The site on this CP12 domain-containing protein from Cyanophyceae posed a problem of charge and shape: its helices present many glutamates and an aspartate, interspersed with small or nonpolar side chains. A binder had to accommodate both kinds of surface. All structures and binding outcomes described here came from computation, not measurement.

Target sequence: MSDIHSQIQEERDQARVVCDTTGVNSQECAAAWDAVEELQAEASHQRSKTESEKKTSLEQYCDANPEADECRIYDN

Starting minibinder sequence: DERRRFRRLLRHIRRIGNIVREKVGGGKATTTTITILLMLIKNARRIIAITSLKPEHKKILNKMINRIERIVLQ

In silico complex, binder last:
């Protein structure tokens, strides 16, 4: 499955094709760029969610790698 | 929040539906027009798939886009 950033780039490229074909003032062109905006909004939402989950990922990392320097920094 | 994100994507899909009805409803869409409309539909499906919306909301959106596609493909 492609990630959302990859899909944003594909959608931007496709919007350019649509607008070149139907005209920059066409309804189709406007809809194509709306699709890019929807993906960008979702990427921002997912970024905020991922930031919240970052602590969980570090916990998983430390469970798997208890010897890592990052997991031992706050030893006495 | 979830409801706002759902409504935003719903509005986007409705815009595609309006274009399809206007351009295809008369039965005279060119091959180029049909190709562009199918591209917009394909892109909408990809957006629905990648979003973090609840499955029940995704079902509604997919139903709408499937109906729109049927109009294009007749």

The 74-residue binder met the target mainly through helices 1 and 2 and the loop after helix 2. Each mutant was compared with the parent sequence, meaning the best design up to that point. Residues belong to the binder unless marked as the target's.

Swapping in I36N and L40Y was predicted to make the binder bind far worse. In helix 2, I36 had packed against target V18, T21, T22 and E28, whereas asparagine made no stable contact. Y40 kept target E28 but lost A31 and A32. A polar residue and a bulky ring probably suited this largely nonpolar patch poorly, and the parent was retained.

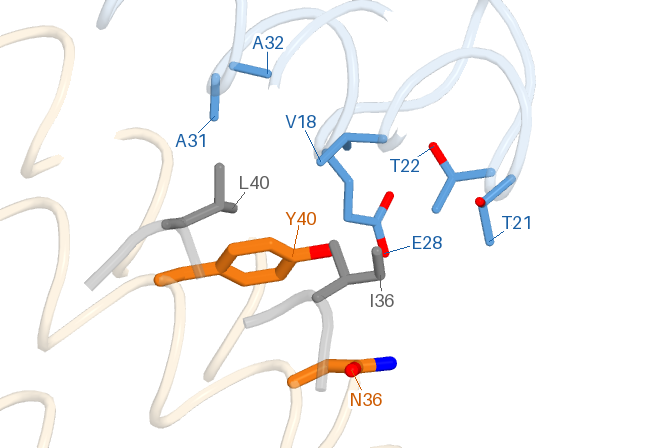
L40Y and I36N near target V18, T21, T22, E28, A31 and A32, with old side chains gray, new ones orange and target residues blue. Dashes in these pictures mark polar contacts in a single prediction; the description keeps to bonds found in a majority of the models.

I50F with T51W was annotated as affinity-reducing in the prediction. At the end of helix 2, F50 kept the contacts with target I4 and Q46 and added E42, while W51 in the loop added target E38. Neighboring I47 lost that same glutamate. Broader aromatic packing thus brought no benefit, and the pair was discarded.

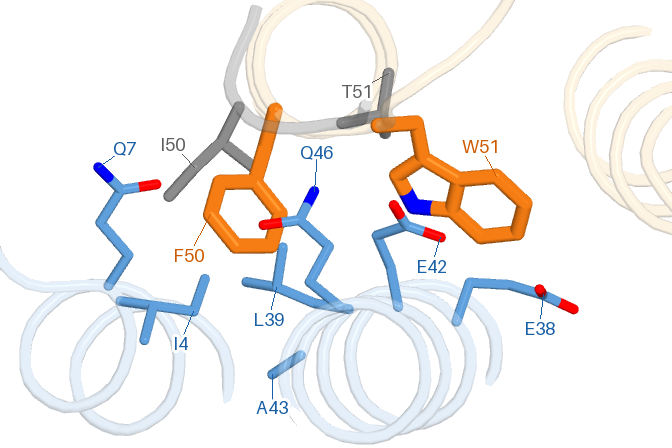
I50F and T51W near target I4, E38, E42 and Q46.

Here K23R with I50L kept predicted binding about steady. Arginine preserved the salt bridge from helix 1 to target E28. Leucine packed against target Q7 instead of I4 and kept the backbone hydrogen bond to Q46. Both swaps conserved side-chain character, and the parent stood.

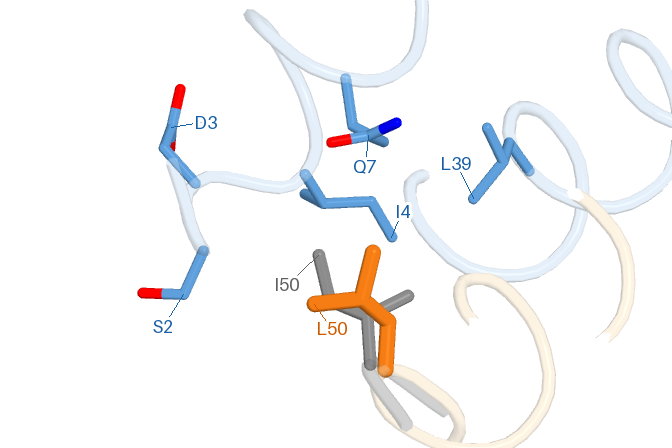
I50L near target I4, Q7 and L39.

In comparison to the parent sequence, the mutant carrying H12K and T51R showed a gain in predicted affinity. H12 in helix 1 had only packed against target D34, A35 and E38, but lysine formed salt bridges with E37 and E38. T51 had rested against target E42, and arginine bridged to both E38 and E42 while packing against A41. Long cationic side chains plausibly suited this acidic stretch, although R5 lost its bridge to target E42. This mutant became the parent.

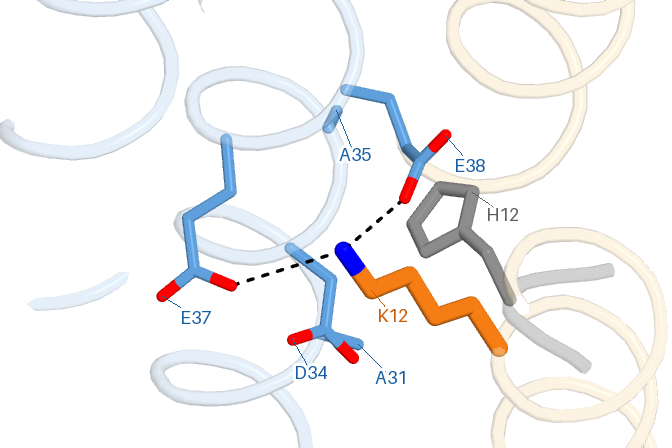
H12K near target D34, A35, E37 and E38.

For T32R with I47A, the predicted binding verdict was favorable. In helix 2, T32 had only grazed target T21, and arginine packed against it. Alanine gave up most of the packing of I47 against target A35, E38 and L39, while K12 gained a hydrogen bond to the target D34 backbone. The smaller residue may have let the helices settle differently, but neither swap was tested alone. Both were carried forward.

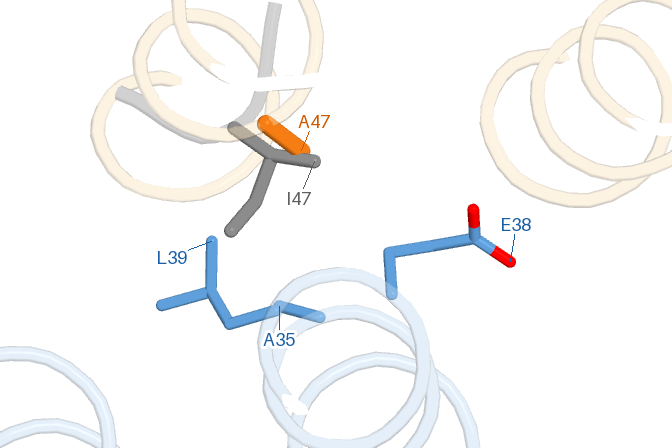
I47A near target A35, E38 and L39.

Judged against this new parent, the modelled hold of the K12V and E22L mutant was neither firmer nor looser. Valine kept only the packing against target D34, and L22 lost a marginal contact with target Q27. Losing the lysine's salt bridges cost surprisingly little, hinting that R51 had mattered more in the earlier gain. The parent was kept.

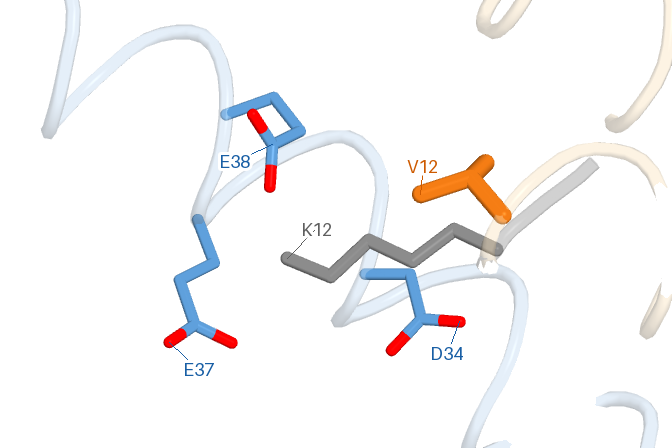
K12V near target D34, E37 and E38.

M39L with R51S made the binder bind worse in the model. In helix 2, L39 kept target Q14 but no longer reached V18. Serine, short and uncharged, lost the salt bridges to target E38 and E42 and scarcely met E42 at all. Either loss could have contributed, and neither swap was adopted.

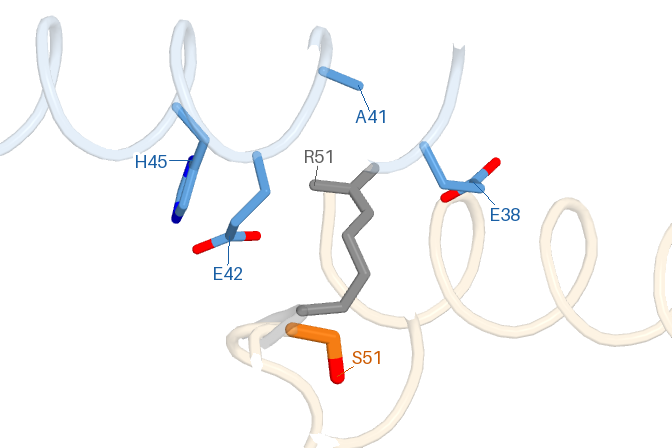
R51S near target E38, A41 and E42.

R8L with I36H was predicted to be strongly affinity-reducing. The mutant could not be placed confidently on the target, so its contacts were unknown. Leucine could not supply the salt bridge from R8 in helix 1 to target E38, and histidine brought a polar ring to the position facing target V18 and T21. The parent remained.

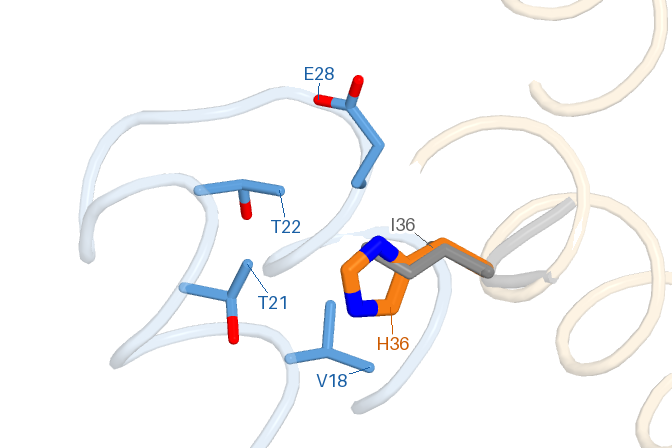
I36H, overlaid on the earlier design's pose, near target V18, T21, T22 and E28.

Here K23R with I36R lowered predicted binding sharply. No reliable binding mode emerged, and the pair was rejected. Because K23R had been tolerated in an earlier mutant, suspicion fell on I36R. Even with target E28 nearby, a long charged chain seemed a poor substitute for isoleucine against target V18.

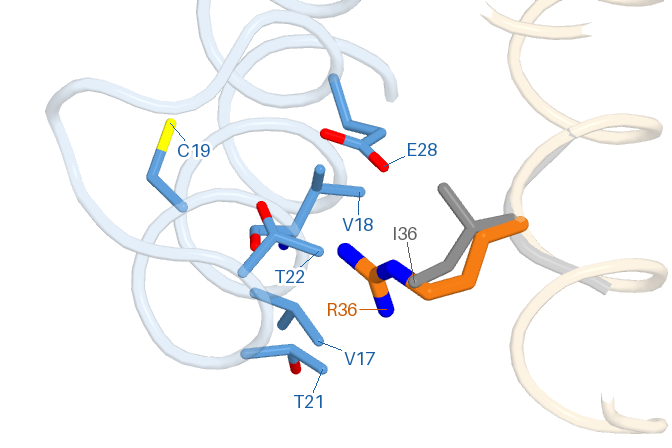
I36R, superposed on the earlier design's pose, near target V18, T21, T22 and E28.

Relative to the parent, the mutant carrying I36N and R46P showed a large loss of predicted affinity. Its placement was uncertain, and it was dropped. R46 had packed against target Q7 and formed salt bridges with E10 and E11. Proline removed that charge and probably disturbed helix 2, while asparagine again took away the hydrocarbon at position 36.

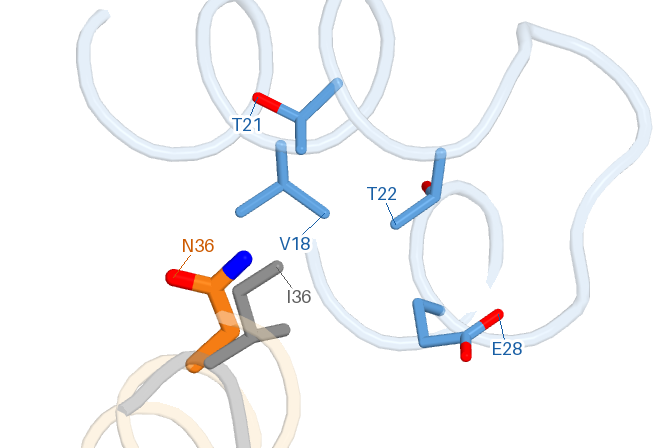
I36N, overlaid on the earlier design's pose, near target V18, T21, T22 and E28.

For I36L with R51L, the computed verdict was strongly unfavorable. L36 kept target V18 but lost T21 and E28, suggesting that shape mattered there as well as hydrophobicity. L51 still packed against target E38 and E42 but could not pair with their charges. The parent was unchanged.

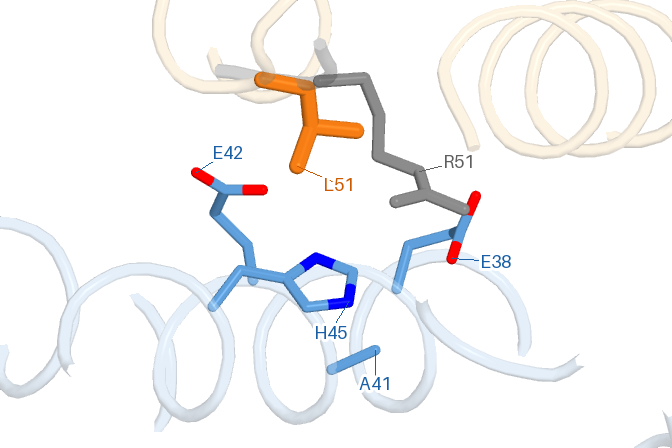
R51L near target E38, A41 and E42.

The predicted hold of the L10E and N62L mutant was about as firm as the parent's. Neither position 10 in helix 1 nor position 62 in helix 3 made a lasting target contact before or after, which probably explained the tolerance. The swaps were not kept.

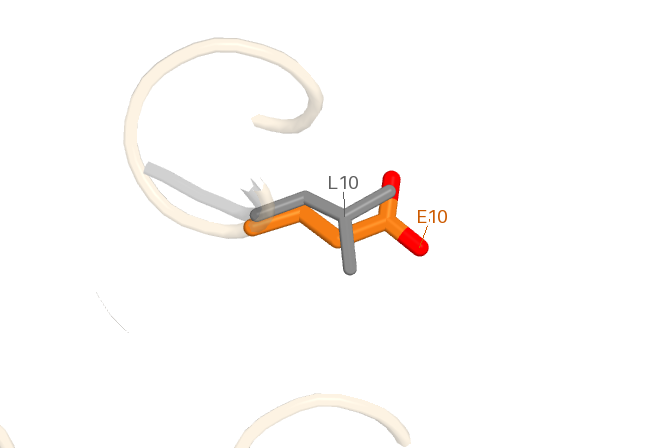
L10E, with no target residue near enough to be drawn.

I19Y with I50N was expected to make the binder bind far worse. No dependable pose was obtained. In the parent, I19 of helix 1 packed against target Q27 and E28, and I50 against target L39 and E42. Tyrosine may have been too bulky at the former site and asparagine too polar at the latter, so the isoleucines stayed.

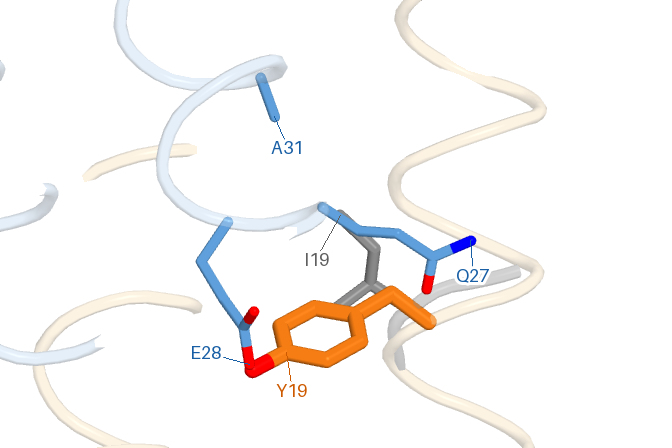
I19Y, superposed on the earlier design's pose, near target Q27, E28 and A31.

I16Q with I36F was annotated as strongly affinity-reducing by prediction. This mutant also lacked a trustworthy placement and was set aside. I16 in helix 1 had only brushed target A31, though glutamine could have affected the binder's own packing. Phenylalanine was nonpolar but perhaps too large to sit against target V18 and T21.

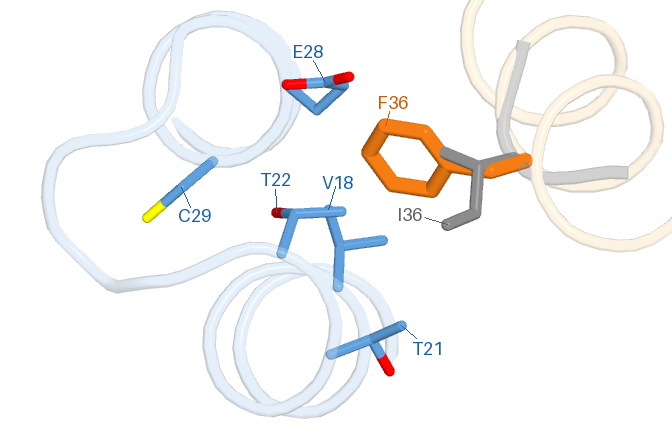
I36F, overlaid on the earlier design's pose, near target V18, T21, T22 and E28.

Here R8Y with I19H greatly lowered modelled binding. The binding mode was unresolved, and the parent was retained. Tyrosine removed the charge that had paired with target E38, and histidine replaced the aliphatic surface against target Q27 and E28. Their separate effects could not be distinguished.

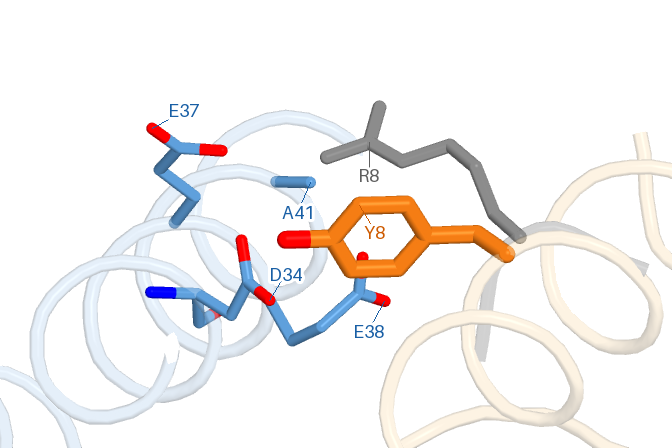
R8Y, superposed on the earlier design's pose, near target D34, E37, E38 and A41.

Compared with the parent, the mutant carrying K42D and R46Q showed a steep loss of predicted affinity. It had no convincing pose and was discarded. Both helix 2 residues had formed salt bridges with target E10, and R46 also with E11. Reversing one charge and removing the other probably turned attraction into repulsion.

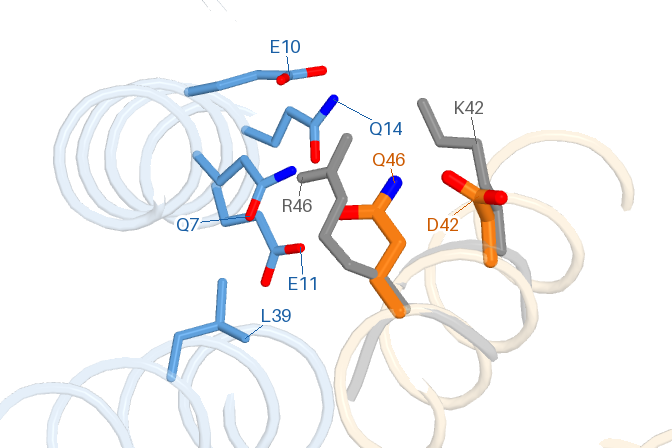
R46Q and K42D, overlaid on the earlier design's pose, near target Q7, E10, E11 and Q14.

For R15V with I19V, the predicted verdict was highly unfavorable. The complex could not be modelled with confidence. R15 in helix 1 had lain across target A30 and A31 and bridged to D34. Valine offered neither that reach nor that charge, and at position 19 it shortened the side chain facing target Q27 and E28. Neither swap was kept.

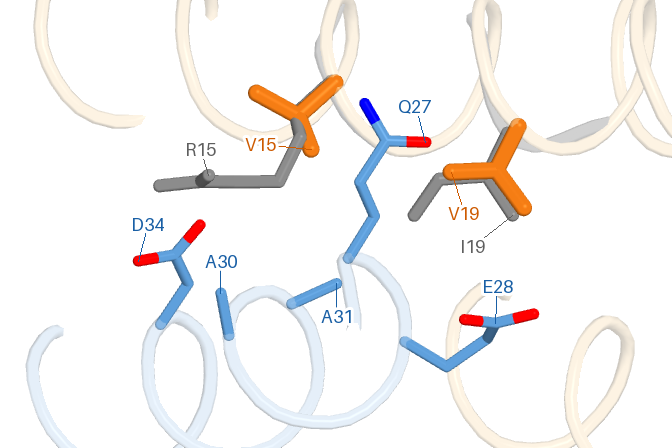
R15V and I19V, superposed on the earlier design's pose, near target Q27, E28, A30, A31 and D34.

Judged against the parent, the computed hold of the R15K and I16F mutant was far looser. Lysine preserved the salt bridge to target D34 but lost the packing against A30 and A31. F16 still only skimmed target A31, and I19 lost target E28. Charge alone may have been insufficient at position 15, or the ring may have shifted helix 1. The parent again stood.

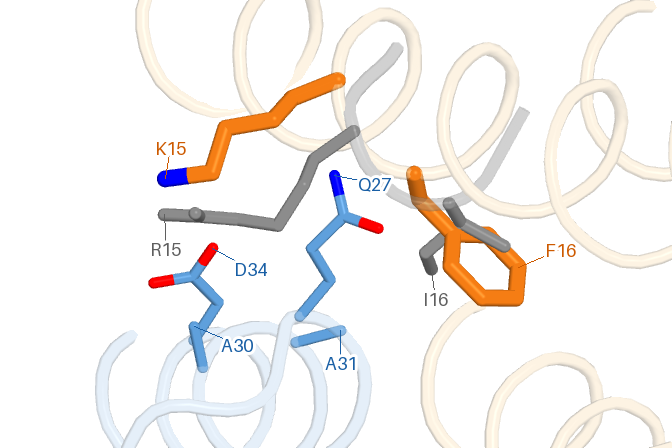
R15K and I16F near target Q27, A30, A31 and D34.

The best design overall carried H12K, T32R, I47A and T51R. It was predicted to bind far better than the starting design, with a confidently modelled interface.

Final sequence: DERRRFRRLLRKIRRIGNIVREKVGGGKATTRTITILLMLIKNARRAIAIRSLKPEHKKILNKMINRIERIVLQ

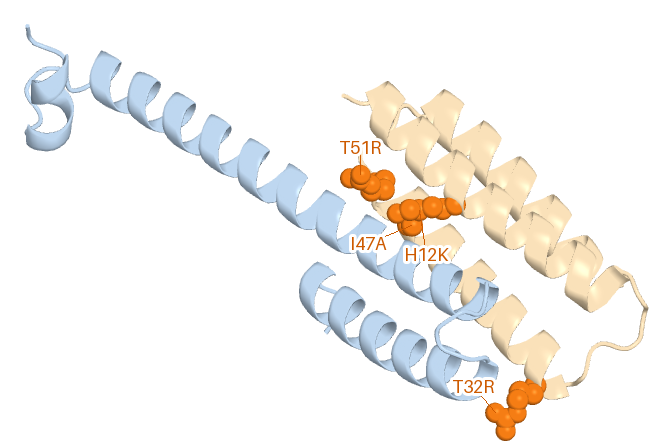
The final complex, with the target pale blue, the binder pale orange and side chains that differ from the start as orange spheres.

The predictions favored a nonpolar center bordered by long cationic side chains, although paired swaps left each position's share an inference. The center comprised I36 against target V18 and T21, I19 against target Q27 and E28, M39 against target Q14 and V18, and L40 against target A31 and A32. Around it, the favored charges were R51 for target E38 and E42, R8 for target E38, R15 for target D34, and K42 and R46 for target E10 and E11. Position 23 accepted lysine or arginine, position 50 isoleucine or leucine, and position 12 was more forgiving than its salt bridges implied. R32 and a small residue at 47 were favored together. The predictions argued against replacing I36 or I19, even with similar aliphatic residues, against adding aromatic bulk at the interface, and against removing or reversing the charges at positions 8, 15, 42, 46 and 51.